Scientist: The surface our nanobody covers, on the archease domain-containing protein from Methanoregulaceae, centers on a helix with exposed greasy and acidic side chains, flanked by strands and a loop. What should a binder put against it? Everything we say about binding here, structures and outcomes alike, comes from computation, not from measurement. Both chains are numbered sequentially from the first residue shown.

Target sequence: MGFTELSHTADVKIQVSAPTLNALFSDAFEALMQVMYGKDRRGGTRREFTLHADNNESLLVDFLSEVLFISEVDGLVFSRADITICREELHAVLDGEPFDPSRHAGGTEVKGISYSGLSISHDTNGYMLDILLDV

Starting nanobody, our first baseline: QVQLVESGGGLVQPGGSLRLSCAASGIIFSISGAGWYRQAPGKQRELVARSLPSGFLEYADSVKGRFTISRDNDKSTVYLQMNSLKPEDTAVYYCNIYEKNRPSYGFSASWGQGTQVTVSS

A model of the two together, with the target as the first chain:
């Protein structure tokens, strides 16, 4: 056999459980921000957008990808997301602050949000999410 | 290497219109996000208009209703239609384009050299 597997950075798998879809999305946002920047995140600067997608899984990926884009492009670290979801439309108001190396540099670079293995399930106990962050 | 060339600037009277173009070369995949920024003498560069990956369009309050961002991914070109121009719009305008190679690769960002817009009577 003539090949060797090289080591590489493993992706981050996130599992979220929440009683409502809004809470599921908020907890996924929090997980993304904690992975990237840690827990010491503050407000002061707001961003806002609206999204539409054909299903909840696509809506979530689009939401997290939008957060990732704005965070990287604007150099912002978000501490809060106020989310409203109705009929596959999502409105988000994000609150955060400029990236501060002394507080935010210890996290993990996230390159993207993966569709691989992505699922949202819902039963009488609430919502469950499995999602993979590409690092 | 992605390169961006802005064009369409110039001198125009108050109330006039201009259409800025930003042509990208070296794009391998589609444009995922795009923006126009401007910088007046002695001021910081500020966002004018941006198309987010979702297609959501952001505008600075000072340009809402007057400016429209659009893009043609087949031509790898981003546009800014500027109507009802005011002297306060005088600045160098820069485009910025993000390429999305694959969901897992994040964003590759490029900036142009800028085009001058002067609104003066």
């Amino acid at each position: 056999m003539g090949f060797t597997e090289l080591s590489h950075t493993a992706d981050v798998k996130i599992q979220v459980s929440a009683p409502t879809l809004n809470a599921l999305f908020s907890d996924a946002f929090e997980a993304l921000m904690q992975v990237m920047y840690g827990k010491d995140r503050r407000g002061g600067t707001r961003r806002e957008f609206t999204l539409h997608a054909d299903n909840n899984e696509s809506l979530l990926v689009d939401f997290l990808s939008e957060v990732l884009f704005i965070s990287e492009v604007d150099g912002l670290v978000f501490s809060r997301a106020d989310i409203t979801i109705c009929r596959e439309e999502l409105h988000a108001v994000l609150d955060g602050e400029p990236f501060d190396p002394s507080r935010h540099a210890g996290g993990t670079e996230v390159k993207g949000i993966s569709y691989s293995g992505l699922s949202i399930s819902h039963d009488t106990n609430g919502y469950m999410l499995d999602i993979l962050l590409d690092v | 290497q992605v390169q961006l060339v802005e064009s369409g600037g110039g001198l125009v009277q108050p109330g006039g219109s201009l259409r800025l173009s930003c042509a990208a070369s070296g794009i391998i995949f589609s444009i995922s996000g795009a923006g126009w920024y401007r910088q007046a003498p002695g001021k910081q560069r500020e966002l004018v208009a941006r198309s987010l990956p979702s297609g959501f369009l952001e505008y600075a309050d000072s340009v809402k209703g007057r400016f429209t961002i659009s893009r043609d991914n087949d031509k790898s070109t981003v546009y800014l239609q500027m109507n009802s121009l005011k002297p306060e719009d005088t600045a160098v305008y820069y485009c910025n384009i993000y390429e999305k190679n694959r969901p897992s690769y994040g964003f590759s960002a490029s900036w142009g050299q800028g085009t001058q817009v002067t609104v003066s009577s």

Colleague: In the starting model, CDR2 does much of the work. Binder L52 and P53 lie against target F69, S54 hydrogen-bonds E66, F56 covers F49 and T50, and R50 forms a salt bridge with D74, though R47 puts another positive charge nearby. From CDR3, Y98 and F107 also reach F69, and the backbone of G106 hydrogen-bonds that of K111.

Scientist: Would you tell me whether the Y98->W, Y105->A variant is a gain or a loss for binding, in your view?

Colleague: Seemingly a loss, and a large one by prediction; the baseline stays. Both residues are in CDR3. Y98 packs against F69 and V73 on the target, while Y105 only grazes K111 and D134. With both substitutions, the model finds no dependable placement, so there are no new contacts to read. Tryptophan's extra bulk may be hard to fit at 98, but the pair can't be separated.

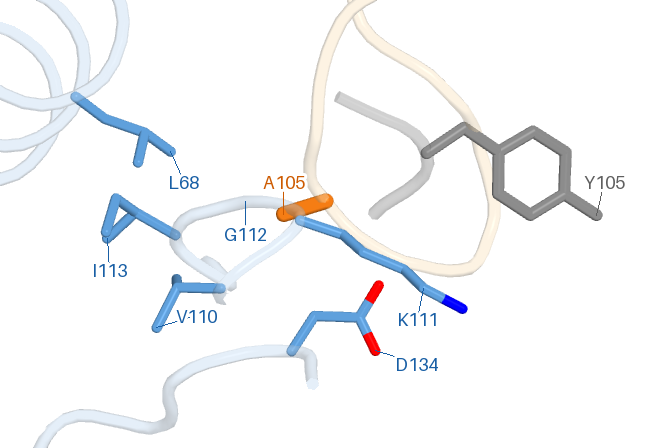
Close-up of Y105->A laid onto the earlier design's pose, with the old side chain in gray, the new one in orange and target residues L68, V110, K111, G112, I113 and D134 in blue. Each close-up shows one of several predicted models, with close polar atoms joined by dashes; a bond that most other predictions lack is treated as absent in the text.

Scientist: Claim: the L52->A, G106->N, F107->L variant and the baseline bind the target about equally. True or false?

Colleague: False; the variant is predicted to bind far worse, and the baseline is kept. L52 in CDR2 touches E66, F69 and I70; in CDR3, G106 supplies the backbone bond to K111 and F107 covers F69. The modelled complex loses its definition. Alanine and leucine are both smaller than what they replace, so a thinner greasy contact around F69 is a plausible cause, with no single substitution to blame.

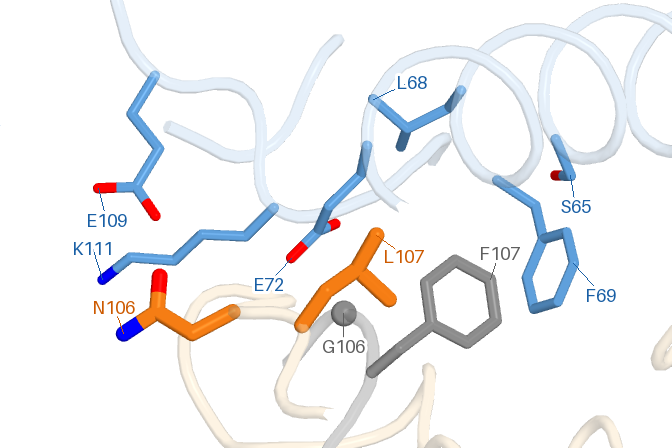
Close-up of F107->L and G106->N laid onto the earlier design's pose, with target residues S65, L68, F69, E72, E109 and K111.

Scientist: True or false: with F56->Y and F107->G, the binder no longer binds the target as well as the baseline.

Colleague: True, it is predicted to bind much less well, so neither substitution is carried forward. F56, in CDR2, packs on F49 and T50; F107 packs on F69. No trustworthy pose comes back. Glycine removes the whole aromatic side chain at 107, which looks like the harsher change, though this variant alone can't prove it.

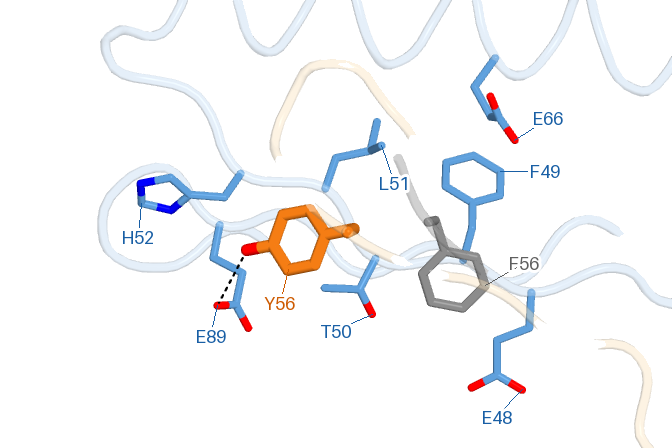
Close-up of F56->Y, with target residues E48, F49, T50, L51, H52, E66 and E89.

Scientist: Quick sanity check on P53->L with Y98->G: gain, loss, or wash?

Colleague: Gain, by prediction, and this variant becomes the baseline. P53 touched only F69; L53 covers S65, E66 and F69, and its backbone hydrogen-bonds E66. G98 gives up nearly all of Y98's contact. Elsewhere, L52 now reaches F49, and K100 forms a salt bridge with D62. Leucine's flexible, greasy side chain probably suits this patch, and the tyrosine at 98 seems dispensable in this combination.

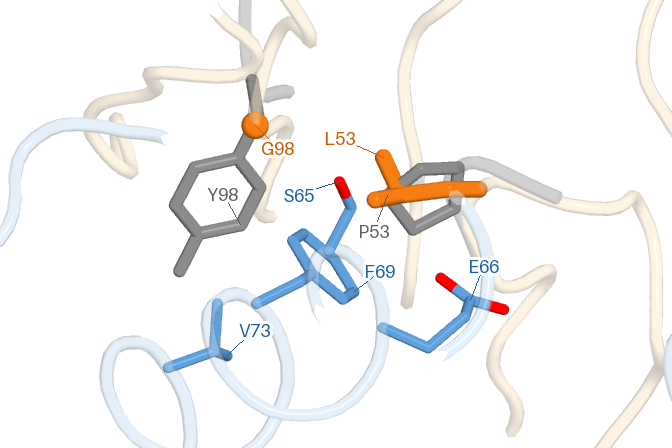
Close-up of P53->L and Y98->G, with target residues S65, E66, F69 and V73.

Scientist: Give me a call on G33->F, R50->P, K100->E: keep, cut, or indifferent?

Colleague: Cut; predicted binding worsens sharply, and the baseline holds. G33 in CDR1 sits lightly by F69, R50 pairs with D74 and also packs on F69, and K100 pairs with D62. The variant yields no reliable pose. Two of the substitutions remove positive charges that faced target acids, which probably hurts, but the bulky F33 could be at fault too.

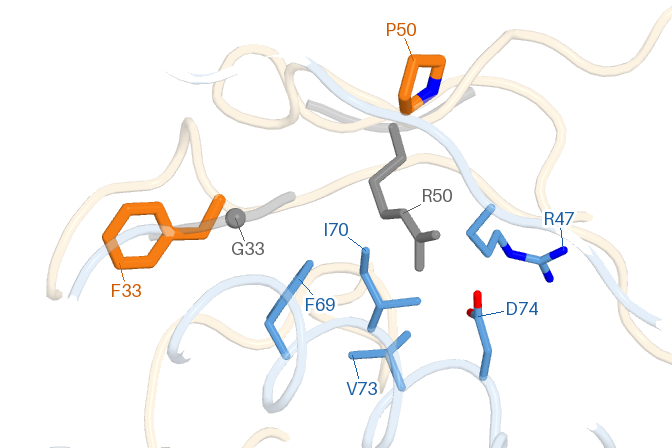
Close-up of R50->P and G33->F laid onto the earlier design's pose, with target residues R47, F69, I70, V73 and D74.

Scientist: True or false: the G33->F, S104->E, F107->V variant would outperform the baseline in binding the target.

Colleague: False, it would underperform badly, according to the predictions, and the baseline is unchanged. G33 lies near F69, S104 brushes D134, and F107 covers L68 and F69. Again the model can't place the binder with confidence. Valine is smaller than phenylalanine and not aromatic, so it likely covers less of the helix; how much F33 or E104 adds is unresolved.

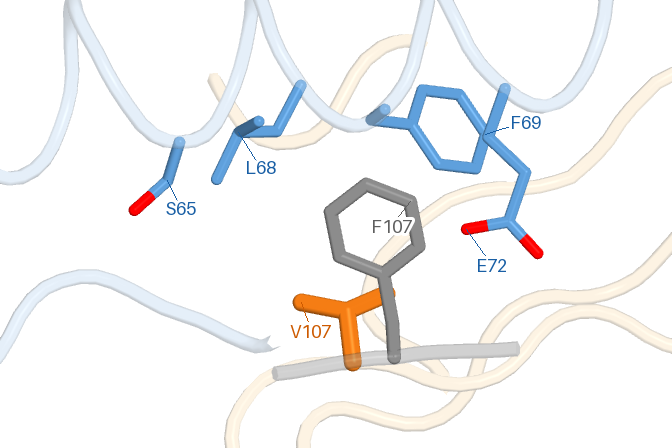
Close-up of F107->V laid onto the earlier design's pose, with target residues S65, L68, F69 and E72.

Scientist: What about R50->T, N96->D, Y105->R? In your view, a gain or a loss for binding?

Colleague: Seemingly a loss, again a large one in the predictions, and none of it is kept. R50 holds the salt bridge to D74, N96 in CDR3 packs on V73, and Y105 skims K111. The placement falls apart in the model. Threonine is uncharged and can't replace arginine's pairing with D74, a likely contributor among three.

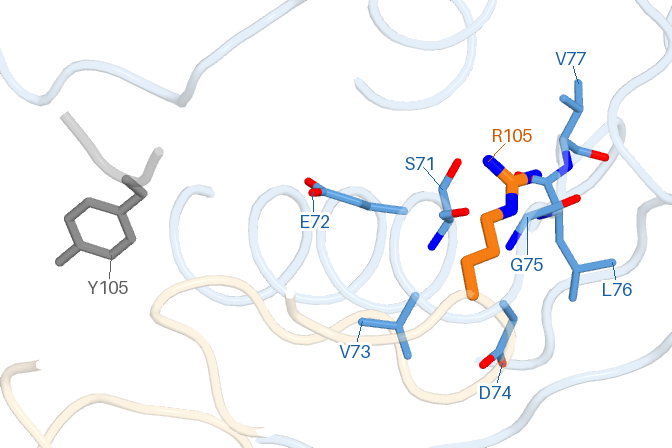
Close-up of Y105->R laid onto the earlier design's pose, with target residues S71, E72, V73, D74, G75, L76 and V77.

Scientist: Claim: the G33->A, L53->F, S104->L variant and the baseline bind the target about equally. True or false?

Colleague: False; the variant is predicted to bind better, and it is the new baseline. A33 now packs on F69, where G33 merely brushed it. F53 keeps the backbone bond to E66 and the packing on E66 and F69, while letting go of S65. L104 makes only slight contact with I113. F56 also reaches E48, and W111 reaches V73. A small greasy group at 33 and an aromatic ring at 53 probably suit F69, though the credit is shared.

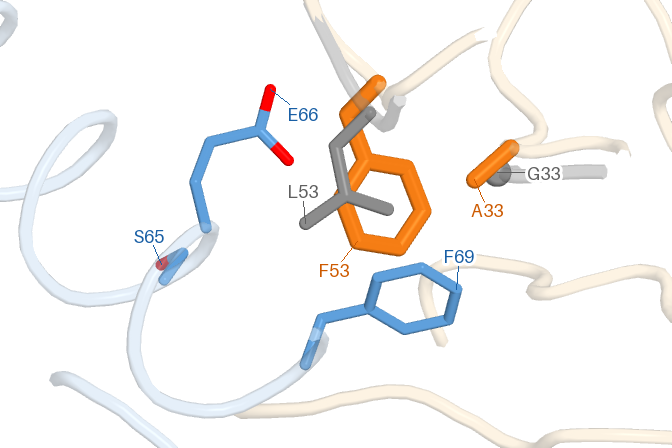
Close-up of L53->F and G33->A, with target residues S65, E66 and F69.

Scientist: True or false: with F56->W and Y105->R, the binder no longer binds the target as well as the baseline.

Colleague: True, it is predicted to bind less well, so the baseline stands. W56 keeps F49 and T50, and its side chain hydrogen-bonds the backbone of E48. Y105 had a backbone-to-backbone bond with I113 and packed on S114; R105 holds nothing steadily. K100 picks up S65, but F107 loses F69. Those CDR3 losses probably outweigh the gains.

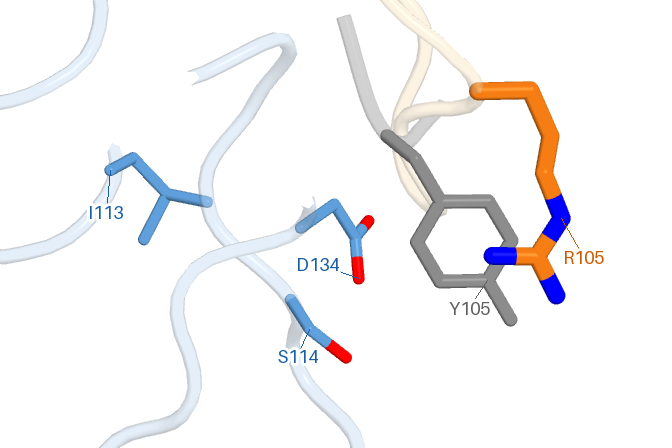
Close-up of Y105->R, with target residues I113, S114 and D134.

Scientist: Quick sanity check on F53->Y with L104->W: gain, loss, or wash?

Colleague: Loss, in the predictions, and both substitutions are dropped. Y53 itself looks fine: it keeps the E66 backbone bond and the F69 packing, and adds S65. W104 finds no lasting contact, Y105 loses its bond to I113, and F107 loses E72. The trouble seems to lie in CDR3, perhaps because tryptophan is so bulky, but that isn't isolated.

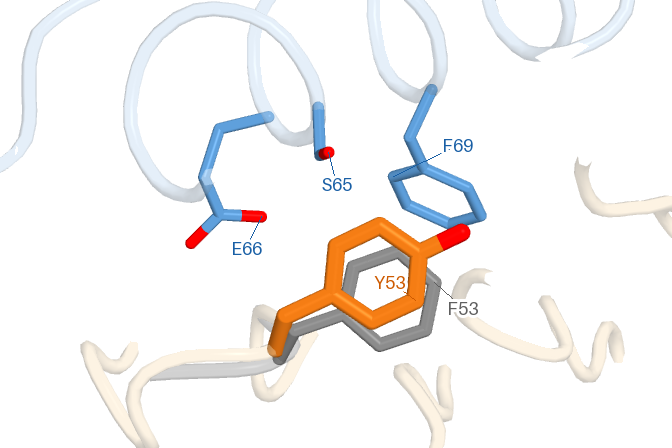
Close-up of F53->Y, with target residues S65, E66 and F69.

Scientist: Give me a call on P103->D, Y105->H, S108->T: keep, cut, or indifferent?

Colleague: Keep; predicted binding improves, and this variant becomes the baseline. All three are in CDR3. H105 retains the backbone bond to I113 and the packing on S114, and adds a hydrogen bond to S114. T108, like S108, touches nothing steadily. D103 lands near D134, a like charge that shouldn't help by itself. Histidine's polar ring is the likeliest source of the gain, though that is an inference.

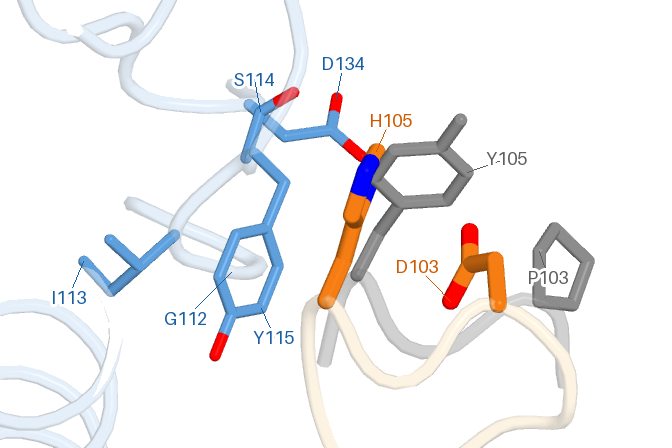
Close-up of Y105->H and P103->D, with target residues G112, I113, S114, Y115 and D134.

Scientist: True or false: the F56->Y, H105->S variant would outperform the baseline in binding the target.

Colleague: False, the two would tie, as far as the predictions can tell, and the baseline stays. Y56 keeps all of F56's packing on E48, F49 and T50. S105 keeps the backbone bond to I113 but loses both contacts with S114. Either those side-chain contacts matter little, or Y56 offsets their loss.

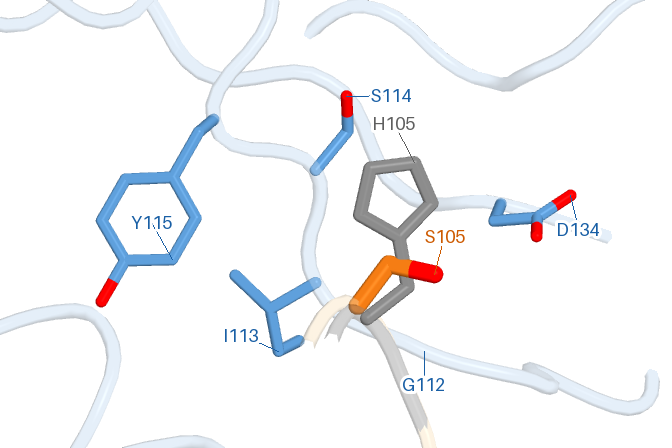
Close-up of H105->S, with target residues G112, I113, S114, Y115 and D134.

Scientist: And R50->I, L104->I, H105->S: a gain or a loss for binding, would you say?

Colleague: Seemingly a loss, and a heavy one by prediction; the baseline remains. The model no longer gives a dependable pose. H105->S was just part of a tie, and L104 barely meets I113, so suspicion falls on R50->I: isoleucine has no charge to pair with D74. That remains an inference, since the three came together.

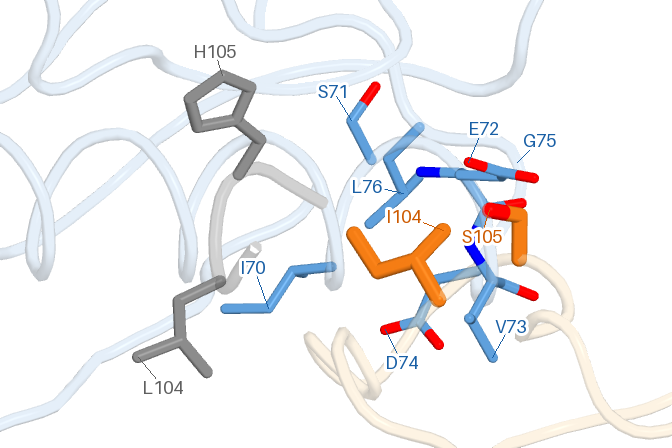
Close-up of H105->S and L104->I laid onto the earlier design's pose, with target residues I70, S71, E72, V73, D74, G75 and L76.

Scientist: Claim: the H105->Y, F107->G variant and the baseline bind the target about equally. True or false?

Colleague: False; the variant is predicted to bind far worse, and it is set aside. Y105 keeps the I113 backbone bond and packs on V61 and Y115 instead of S114. F107 had covered L68, F69 and E72; G107 only grazes E72 and K111. New contacts from N96 to V73, K100 to D62 and L104 to S114 don't rescue it. The missing aromatic side chain at 107 is the likely cause.

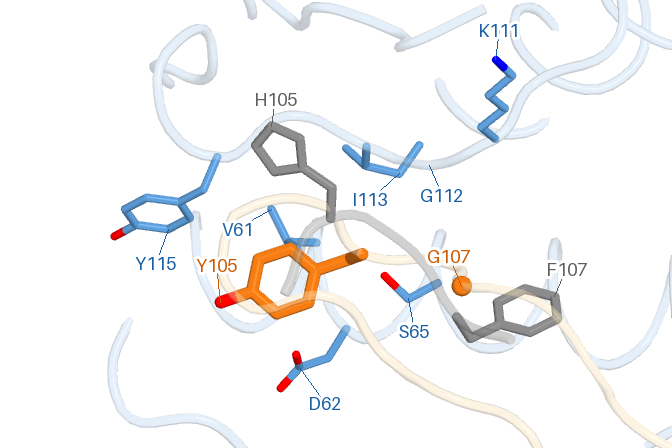
Close-up of H105->Y and F107->G, with target residues V61, D62, S65, K111, G112, I113 and Y115.

Scientist: True or false: with F56->Y, H105->Y and F107->Y, the binder no longer binds the target as well as the baseline.

Colleague: True, it is predicted to bind less well, so the baseline is retained. The contacts don't explain why. Y56 packs as F56 did, and Y105 keeps the I113 bond while packing on V61, I113 and Y115. Y107 keeps all of F107's packing and adds hydrogen bonds to E72 and the backbone of L68. Even L104 gains D134. More contacts on paper don't guarantee a better prediction.

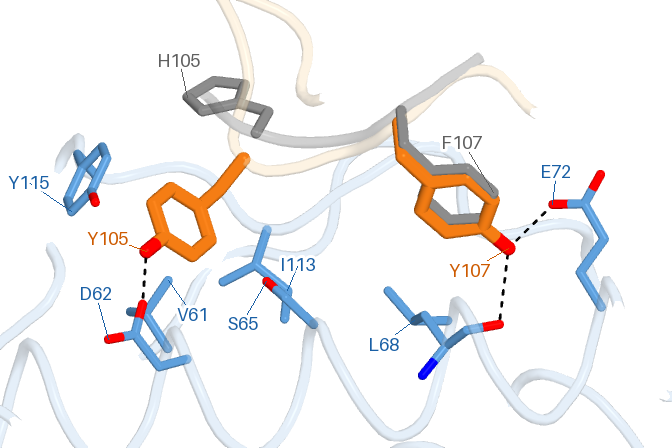
Close-up of H105->Y and F107->Y, with target residues V61, D62, S65, L68, E72, I113 and Y115.

Scientist: So which design comes out on top, and what does this target want from a binder?

Colleague: The best is the variant that brought in D103, H105 and T108, on top of A33, F53, G98 and L104 from earlier rounds. It is predicted to bind far better than the start.

Final sequence: QVQLVESGGGLVQPGGSLRLSCAASGIIFSISAAGWYRQAPGKQRELVARSLFSGFLEYADSVKGRFTISRDNDKSTVYLQMNSLKPEDTAVYYCNIGEKNRDLHGFTASWGQGTQVTVSS

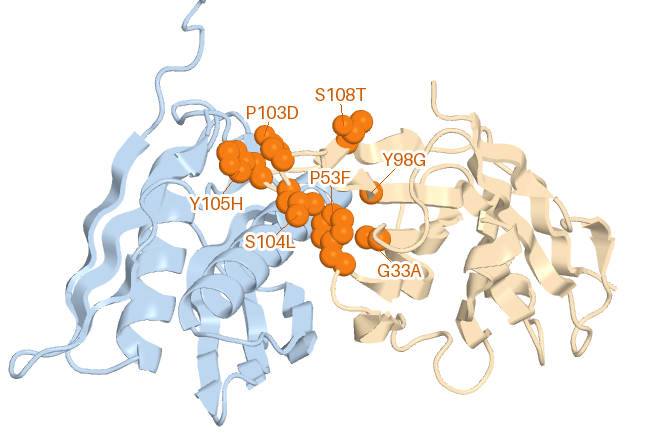
The whole final complex, with the target in pale blue, the binder in pale orange and the side chains that differ from the start as orange spheres.

Colleague: The predictions favor a greasy cluster around target F69: leucine at 52, phenylalanine at 53 and 107, and a small alanine at 33. Position 107 looks demanding, since leucine, valine, glycine and tyrosine all appeared in losing variants, always with other substitutions. At 53, leucine and then phenylalanine came with gains; tyrosine kept the contacts, but its variant lost.

Keep arginine at 50, facing D74: proline, threonine and isoleucine each came with a large predicted loss, though never alone. Keep S54, which bonds E66 and was never varied. At 56, an aromatic ring over F49 and T50 seems right, and tyrosine may serve as well as phenylalanine.

At 105, what seems to matter is the backbone bond to I113. Histidine adds contacts with S114, serine came with a tie, and arginine lost the bond in the one variant where it could be seen.

Avoid bulky phenylalanine at 33 and tryptophan at 98 or 104, with the caution that none was tested by itself.